# Side-chain changes in an antibody Fv modelled against sulfurtransferase TusA

Target, sulfurtransferase TusA from Alphaproteobacteria: MKDSVENYEIILDTSGTECPIPVLKARRLTSTLKDGTIVKIIATDPLAEADFQHYCSQSNYEYLSCHKQNGKIIIRYKFKNI

Starting Fv, numbered sequentially along each chain: VH: QVQLQESGPGLVKPSETLSLTCTVSGFSVSKGEWHWVRQAPGKGLEWLGVIINGTVAYYNTPFTSRLTISVDTSKNQFSLKLSSVTAADTAVYYCARLIDSYEIHWGQGTLVTVSS VL: EIVLTQSPDFQSVTPKEKVTITCRASQSVESDLHWYQQKPDQSPKLLIKHASTLQSGIPSRFSGSGSGTDFTLTINSLEAEDAATYYCQQDYDSPITFGQGTKLEIK

Here is the predicted structure of the unmutated complex.
Amino acid sequence: MKDSVENYEIILDTSGTECPIPVLKARRLTSTLKDGTIVKIIATDPLAEADFQHYCSQSNYEYLSCHKQNGKIIIRYKFKNI
Amino acid sequence: QVQLQESGPGLVKPSETLSLTCTVSGFSVSKGEWHWVRQAPGKGLEWLGVIINGTVAYYNTPFTSRLTISVDTSKNQFSLKLSSVTAADTAVYYCARLIDSYEIHWGQGTLVTVSS
Amino acid sequence: EIVLTQSPDFQSVTPKEKVTITCRASQSVESDLHWYQQKPDQSPKLLIKHASTLQSGIPSRFSGSGSGTDFTLTINSLEAEDAATYYCQQDYDSPITFGQGTKLEIK
Repeated sequence: MKDSVENYEIILDTSGTECPIPVLKARRLTSTLKDGTIVKIIATDPLAEADFQHYCSQSNYEYLSCHKQNGKIIIRYKFKNI
Repeated sequence: QVQLQESGPGLVKPSETLSLTCTVSGFSVSKGEWHWVRQAPGKGLEWLGVIINGTVAYYNTPFTSRLTISVDTSKNQFSLKLSSVTAADTAVYYCARLIDSYEIHWGQGTLVTVSS
Repeated sequence: EIVLTQSPDFQSVTPKEKVTITCRASQSVESDLHWYQQKPDQSPKLLIKHASTLQSGIPSRFSGSGSGTDFTLTINSLEAEDAATYYCQQDYDSPITFGQGTKLEIK
């Protein structure tokens, strides 16, 4: 019954920044993440959805979802330590 | 030990394409972030762009129409092509890993002069 | 684009003295401000990352402070080999930008 608890989800707010900053910040986090961590990206750059789909594909991370809410793009993916 | 080394012609004619290659040793170009930065003689540092995890490139706004950054994974290299150069593009060009959780590495730099 | 303005542009200093270099950002960069040293004909060398974290291998006489818009690099007891140009850099937002540089000379 545990889902999206803080112990398993990291939130990275990149609002107000443009490519490549959101992906750079996400990549720089990887040294602090453990395998299986859910990363939630908050972004305002309209390119962020495509950027993170590509980033996850090339990094072999599991892309989970993207939705838009209140002018923000909310992306979730699962980090895999490979 | 990670090392970066720029290579390419030191002289380019106006309106032609400046082409440089950065050879990476000690680390795979397929991971991390790989930047190009330049410095005109006697001037400060100017960020040109980055390629991330060997696949996605992003460019500083003034260069989006002229600059291409790419990767050759078989040679463990990343490259810069800057089209339609003028004298204003004369600079020392550096390949680099900027701020990163890994060690920071800069190439030695290579001077490119744009002249007839 | 976030503009980084350093002060002073140039300073002639005596060994053993304390040197302070400032960097002011045109908008907040939080702590995403880094300091480099560059000697003639050499590539830049990272001194301080994230405003105040001393890079491995850099002498402890170098320190950094600040957050938001106002940042300081301090050399507590200047050595002759510290003659160089110093740059601040931010990667808080795109494009990545550098300050105009501060040149230190030994008097």

All structures and binding outcomes described here were predicted by computation, and none was measured.

## Variant 1: heavy-chain Leu98Val

Heavy-chain Leu98Val, in CDR-H3, increased predicted affinity over the starting design, and this variant became the incumbent. The starting Fv could not be placed reliably on the target, whereas the variant could, with the Val98 backbone hydrogen-bonded to target Arg27. Since that bond did not involve the side chain, the smaller valine may have helped indirectly by letting the loop settle.

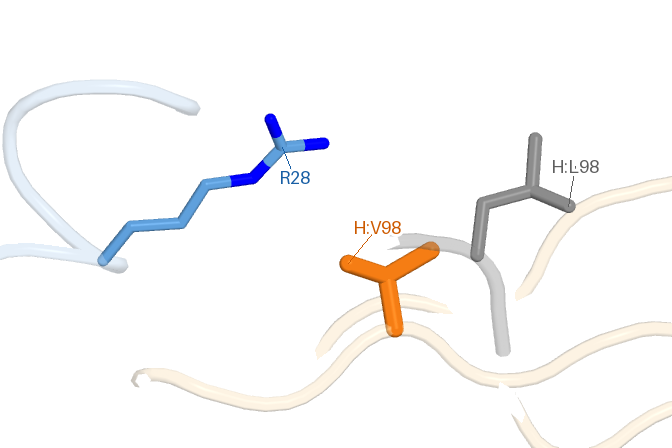
Heavy-chain Leu98Val beside target Arg28, with the old side chain in gray, the new one in orange and the target in blue. Each close-up shows one of several predicted models, with close polar atoms joined by dashes; the description keeps to bonds found in a majority of the models.

## Variant 2: heavy-chain Asn53His

Computed binding stayed about level with heavy-chain Asn53His, in CDR-H2, and the incumbent was retained. Histidine preserved the asparagine's hydrogen bond to target Ser59 and also lay against target Tyr55, an addition that brought no evident benefit.

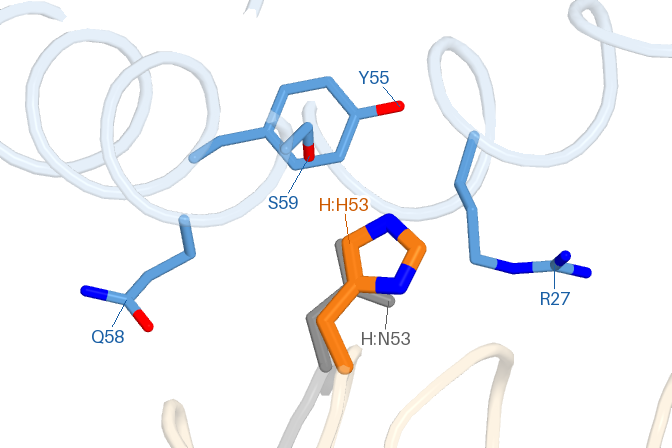
Heavy-chain Asn53His with target Arg27, Tyr55, Gln58 and Ser59.

## Variant 3: heavy-chain Thr55Ile

Heavy-chain Thr55Ile, also in CDR-H2, was computed to be roughly neutral and was not kept. Threonine had hydrogen-bonded to target His54. Isoleucine, which lacks a hydroxyl, instead packed against target His54 and Gln58, perhaps making up for the lost bond.

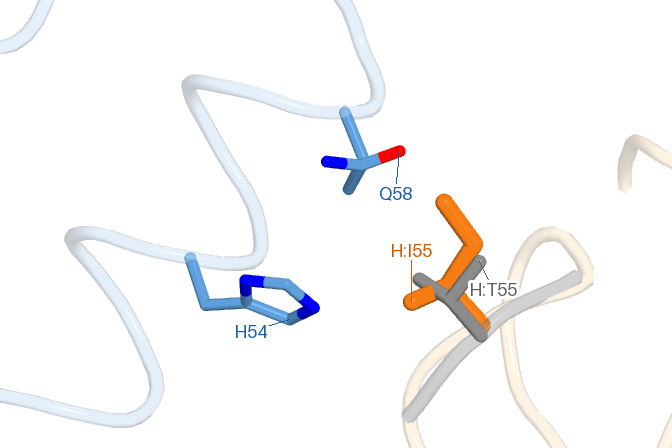
Heavy-chain Thr55Ile with target His54 and Gln58.

## Variant 4: heavy-chain Val50Glu

With heavy-chain Val50Glu, in CDR-H2, predicted affinity decreased sharply, so valine stayed. Valine had rested against target Pro20, while the glutamate variant had no dependable binding geometry. A likely reason is the cost of stripping water from a carboxylate to place it against a nonpolar surface.

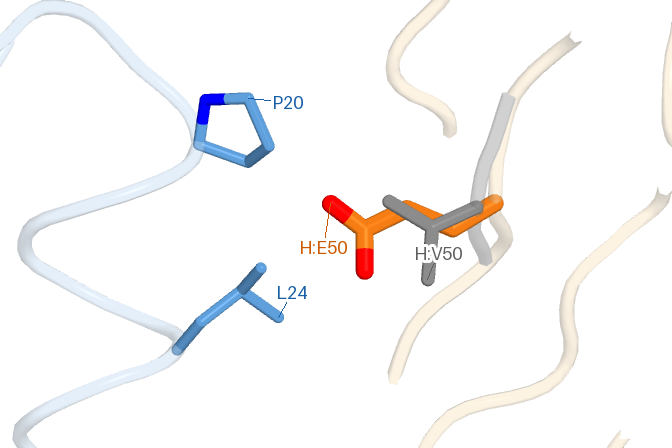
Heavy-chain Val50Glu superimposed on the incumbent's pose, with target Pro20 and Leu24.

## Variant 5: heavy-chain Tyr58His

The CDR-H2 variant heavy-chain Tyr58His was predicted to bind about as tightly as the incumbent, which stood. Tyrosine had packed against target Cys19, Pro20 and Asp51 and hydrogen-bonded to Asp51. Histidine kept that bond and the Pro20 contact, although light-chain Ser94 lost its hydrogen bond to the target Cys19 backbone. A smaller aromatic ring able to donate a hydrogen bond appeared to suffice.

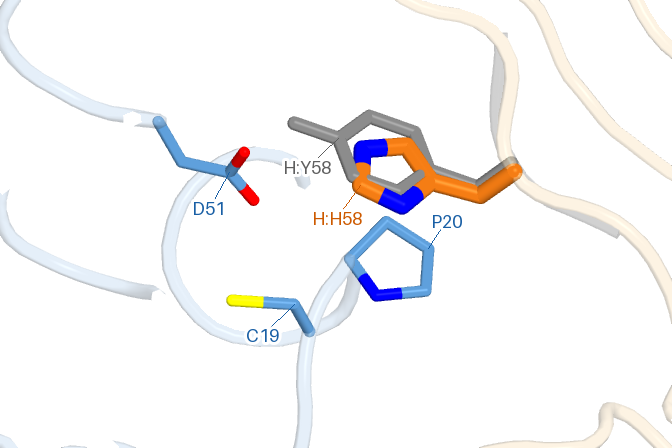
Heavy-chain Tyr58His with target Cys19, Pro20 and Asp51.

## Variant 6: light-chain Asp93Asn

Light-chain Asp93Asn, in CDR-L3, made computed binding go up greatly and was carried forward. Aspartate had contacted target Thr17 and hydrogen-bonded to the backbone of target Glu18. Asparagine retained these interactions and added a bond to the backbone of Gly16 in the same target loop. Its neutral amide can donate as well as accept hydrogen bonds, which probably suited the loop's carbonyls better than a carboxylate did.

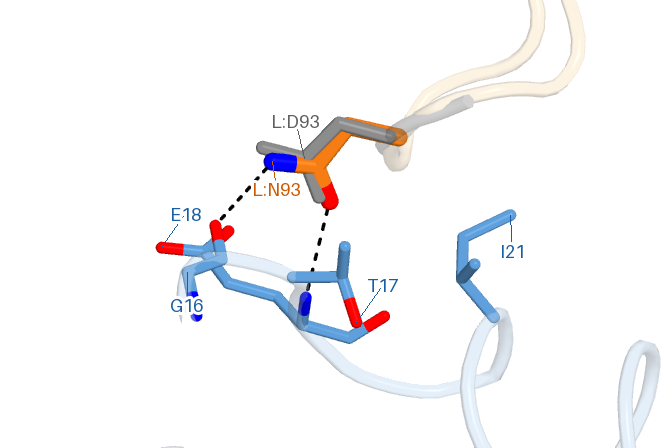
Light-chain Asp93Asn with target Gly16, Thr17, Glu18 and Ile21.

## Variant 7: heavy-chain Val56Met

Heavy-chain Val56Met, in CDR-H2, was computed to be favorable and gave the new incumbent. Valine had touched only target His54, whereas methionine also reached target Val23, Asp51 and Tyr55. The longer, flexible side chain seemed to cover this helical surface well enough to outweigh a lost contact between heavy-chain Ile52 and target Arg27.

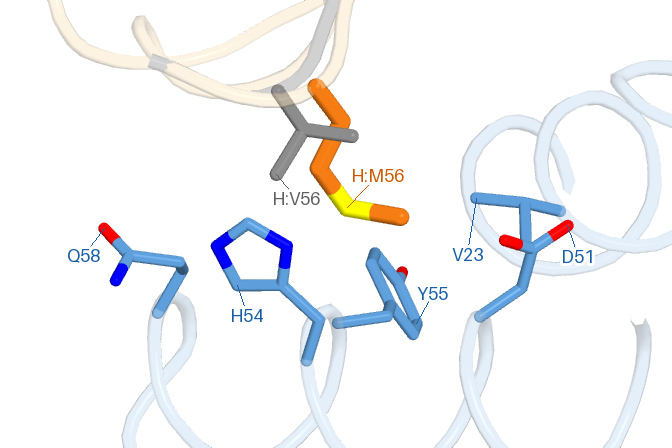
Heavy-chain Val56Met with target Val23, Asp51, His54, Tyr55 and Gln58.

## Variant 8: light-chain Asp91Lys

The CDR-L3 variant light-chain Asp91Lys was predicted to bind far more weakly and was set aside. Aspartate had formed a salt bridge with target Arg28, and lysine put a positive charge beside that arginine, presumably turning attraction into repulsion. Heavy-chain Val50, Ile52 and Asn53 also lost their respective contacts with target Pro20, Val23 and Ser59.

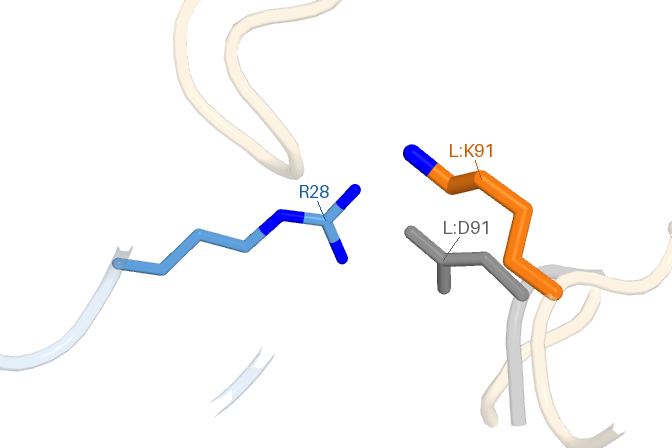
Light-chain Asp91Lys with target Arg28.

## Variant 9: heavy-chain Tyr58Met

Computed binding went down with heavy-chain Tyr58Met, and tyrosine was retained. Methionine still lay against target Cys19 and Pro20 and reached target Val23, but it gave up the packing and hydrogen bond with target Asp51. Nonpolar contact alone apparently did not replace a ring bearing a polar group.

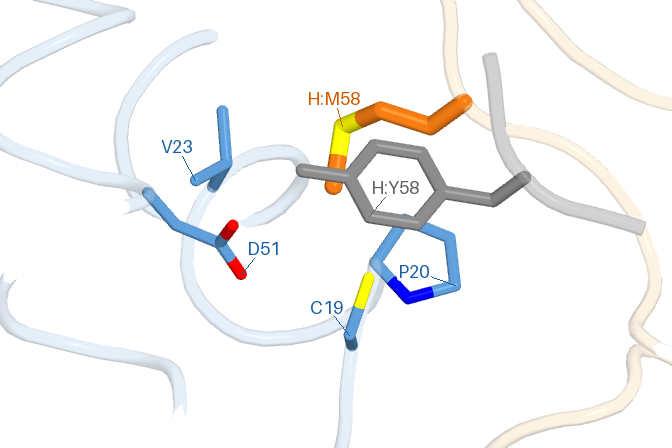
Heavy-chain Tyr58Met with target Cys19, Pro20, Val23 and Asp51.

## Variant 10: heavy-chain Tyr102Asp

Heavy-chain Tyr102Asp, in CDR-H3, left predicted affinity essentially unchanged and was not adopted. Tyrosine had leaned on target Arg28, while aspartate made no persistent target contact despite its complementary charge. Heavy-chain Val50 also lost touch with target Pro20. The tolerance of these losses suggested that the tyrosine contributed little.

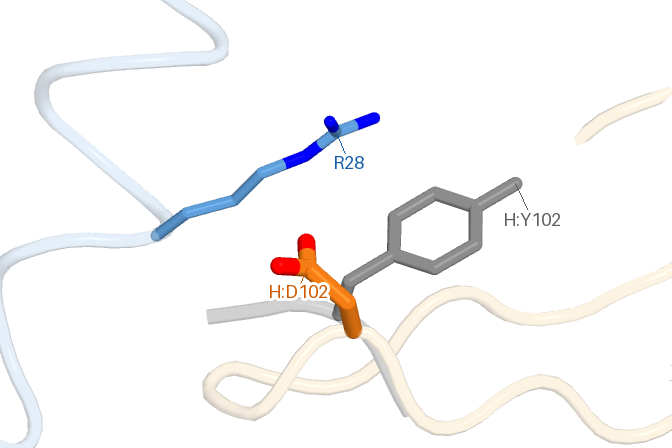
Heavy-chain Tyr102Asp with target Arg28.

## Variant 11: heavy-chain Tyr58Gln

Heavy-chain Tyr58Gln was computed to be strongly unfavorable and was dropped. Like methionine, glutamine stayed against target Cys19 and Pro20 but no longer engaged target Asp51. It is also more polar than methionine and did not reach target Val23, which may account for the larger penalty.

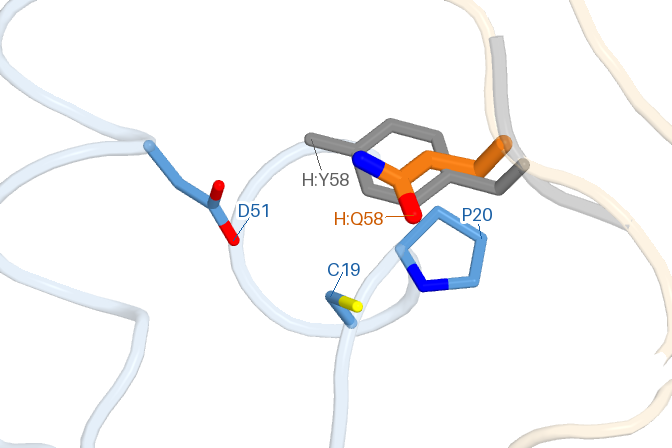
Heavy-chain Tyr58Gln with target Cys19, Pro20 and Asp51.

## Variant 12: heavy-chain Tyr102Phe

With heavy-chain Tyr102Phe, computed binding hardly moved, and the incumbent remained. Phenylalanine met target Arg28 as tyrosine had, and heavy-chain Ile52 regained contact with target Arg27. The tyrosine hydroxyl appeared dispensable.

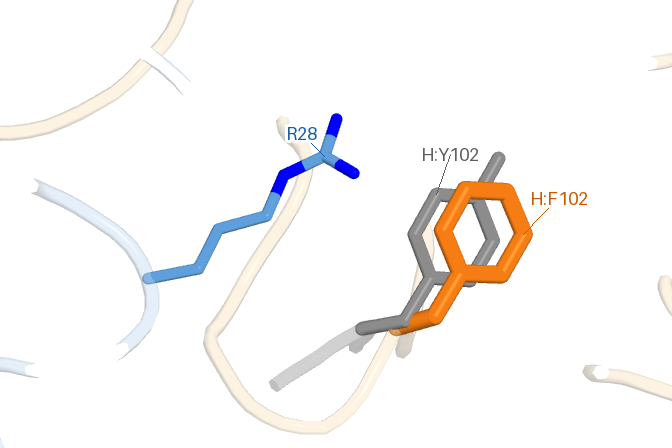
Heavy-chain Tyr102Phe with target Arg28.

## Variant 13: heavy-chain Glu33Tyr

Heavy-chain Glu33Tyr, in CDR-H1, caused a large decrease in predicted affinity and was rejected. Glutamate had packed against target Leu24 and Arg27 and formed salt bridges with target Arg27 and Arg28. With tyrosine, no reliable complex emerged, probably because a bulky neutral ring could not pair with the arginines in the same way.

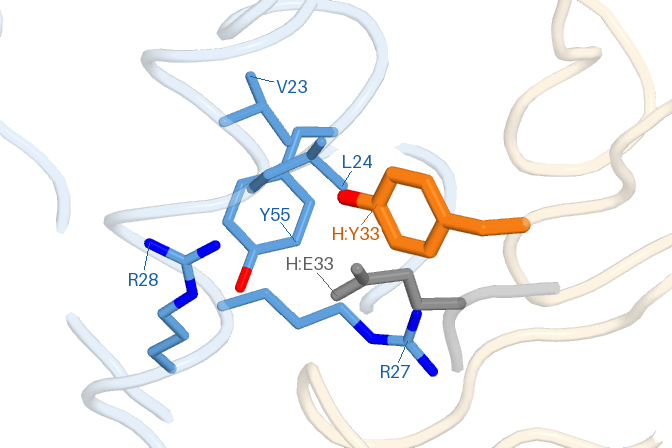
Heavy-chain Glu33Tyr with target Val23, Leu24, Arg27, Arg28 and Tyr55.

## Variant 14: heavy-chain Asn53Arg

The heavy-chain Asn53Arg variant was predicted to bind more tightly and took over as the incumbent. Where asparagine had bonded only to target Ser59, arginine hydrogen-bonded to target Tyr55, Ser59 and Tyr61 and packed along target Tyr55, Gln58 and Ser59. Its length and guanidinium group plausibly allowed a network beyond the reach of asparagine or histidine.

Nearby contacts shifted too. Heavy-chain Val50 moved from target Pro20 to Leu24, heavy-chain Ile52 exchanged target Leu24 for Arg27 and Tyr55, and heavy-chain Met56 left target Val23.

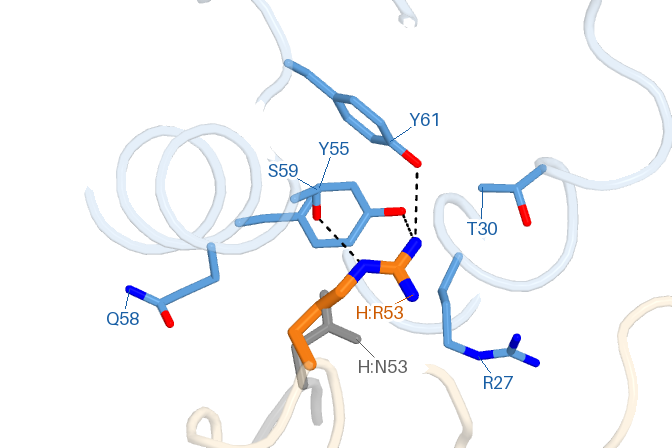
Heavy-chain Asn53Arg with target Arg27, Thr30, Tyr55, Gln58, Ser59 and Tyr61.

## Variant 15: heavy-chain Glu33Lys

Computed binding went down steeply with heavy-chain Glu33Lys, so glutamate was kept. The change removed the salt-bridge partner of target Arg27 and Arg28, and the Fv could no longer be positioned with confidence. Lysine would be expected to repel these arginines, though the tyrosine result suggested that losing the acid was already costly.

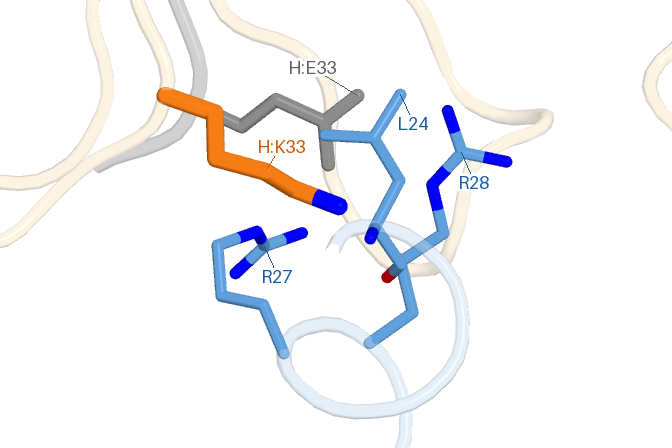
Heavy-chain Glu33Lys superimposed on the incumbent's pose, with target Leu24, Arg27 and Arg28.

## Variant 16: heavy-chain Tyr102Phe

Heavy-chain Tyr102Phe, now made alongside heavy-chain Arg53, was again computed to be about neutral and was not retained. Phenylalanine only grazed target Arg28, against which tyrosine had packed, a further sign that this contact mattered little.

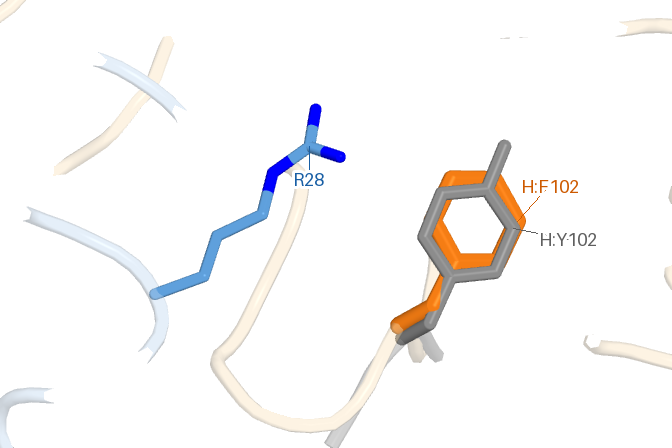
Heavy-chain Tyr102Phe with target Arg28.

## Variant 17: heavy-chain Ile99Trp

Predicted affinity held roughly steady with heavy-chain Ile99Trp, in CDR-H3, leaving the incumbent in place. Tryptophan packed against target Arg27, which isoleucine had scarcely reached. Heavy-chain Asp100 gained a hydrogen bond to the target Thr30 backbone, and light-chain Tyr92 met target Thr17. However, heavy-chain Val98 lost its backbone bond to target Arg27, and heavy-chain Tyr58 lost a contact it had by then made with target Val23. These gains and losses may have cancelled.

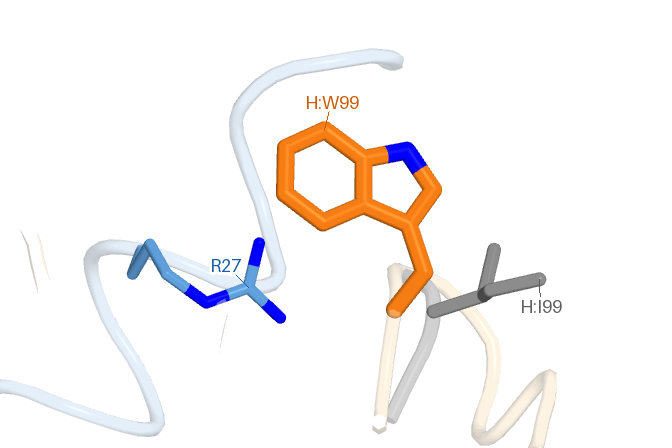
Heavy-chain Ile99Trp with target Arg27.

## Variant 18: heavy-chain Met56Ile

Heavy-chain Met56Ile was computed to be unfavorable, and methionine stayed. Both side chains contacted target His54, Tyr55 and Gln58, so their direct partners did not explain the difference. Heavy-chain Arg53 and Tyr58 lost their respective packing with target Gln58 and Val23, hinting that a β-branched residue, like the earlier valine, fitted less readily here.

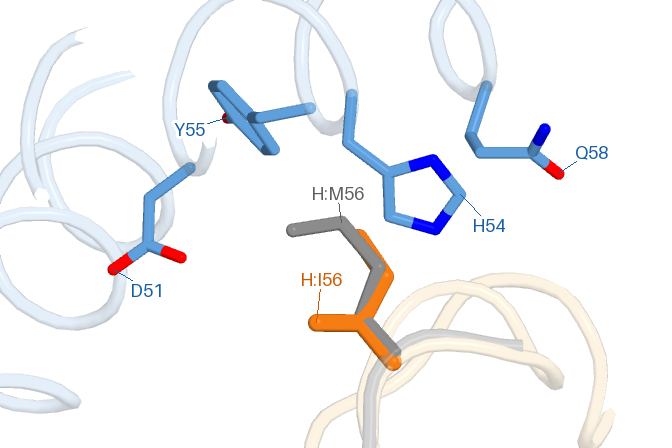
Heavy-chain Met56Ile with target Asp51, His54, Tyr55 and Gln58.

## The final design and what the predictions favored

The best design overall was variant 14, which combined heavy-chain Asn53Arg, Val56Met and Leu98Val with light-chain Asp93Asn. It had a confidently modelled interface and was predicted to bind far more tightly than the starting Fv.

Final sequence: VH: QVQLQESGPGLVKPSETLSLTCTVSGFSVSKGEWHWVRQAPGKGLEWLGVIIRGTMAYYNTPFTSRLTISVDTSKNQFSLKLSSVTAADTAVYYCARVIDSYEIHWGQGTLVTVSS VL: EIVLTQSPDFQSVTPKEKVTITCRASQSVESDLHWYQQKPDQSPKLLIKHASTLQSGIPSRFSGSGSGTDFTLTINSLEAEDAATYYCQQDYNSPITFGQGTKLEIK

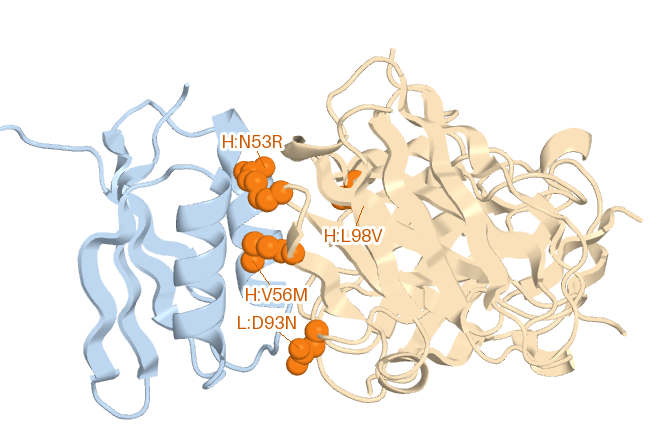
The whole final complex, with the target in pale blue, the Fv in pale orange and side chains that differ from the start as orange spheres.

The predictions favored acidic side chains facing target Arg27 and Arg28. Heavy-chain Glu33 and light-chain Asp91 supplied them, as did heavy-chain Asp100, which also hydrogen-bonded to target Ser31 but was never varied. Along the target loop from Gly16 to Cys19, a neutral amide at light-chain position 93 was strongly preferred to an acid, and light-chain Ser94 added backbone hydrogen bonding.

Elsewhere in the heavy chain, the models favored nonpolar valine at position 50 near target Pro20 and Leu24, and valine over leucine at 98. Around target His54 to Tyr61 they favored long side chains, with arginine at heavy-chain position 53 for hydrogen bonds and methionine at 56 for packing. Heavy-chain position 58 did best with a polar aromatic ring, tyrosine or histidine, against target Pro20. Its bond to target Asp51 was absent from the final model, so the ring itself may have mattered as much.

The changes to avoid, by these predictions, were lysine at light-chain position 91 and, in the heavy chain, loss of the acid at 33, glutamate at 50, β-branched residues at 56, and methionine or glutamine at 58. Heavy-chain positions 55, 99 and 102 tolerated the changes tried but gained nothing clear from them.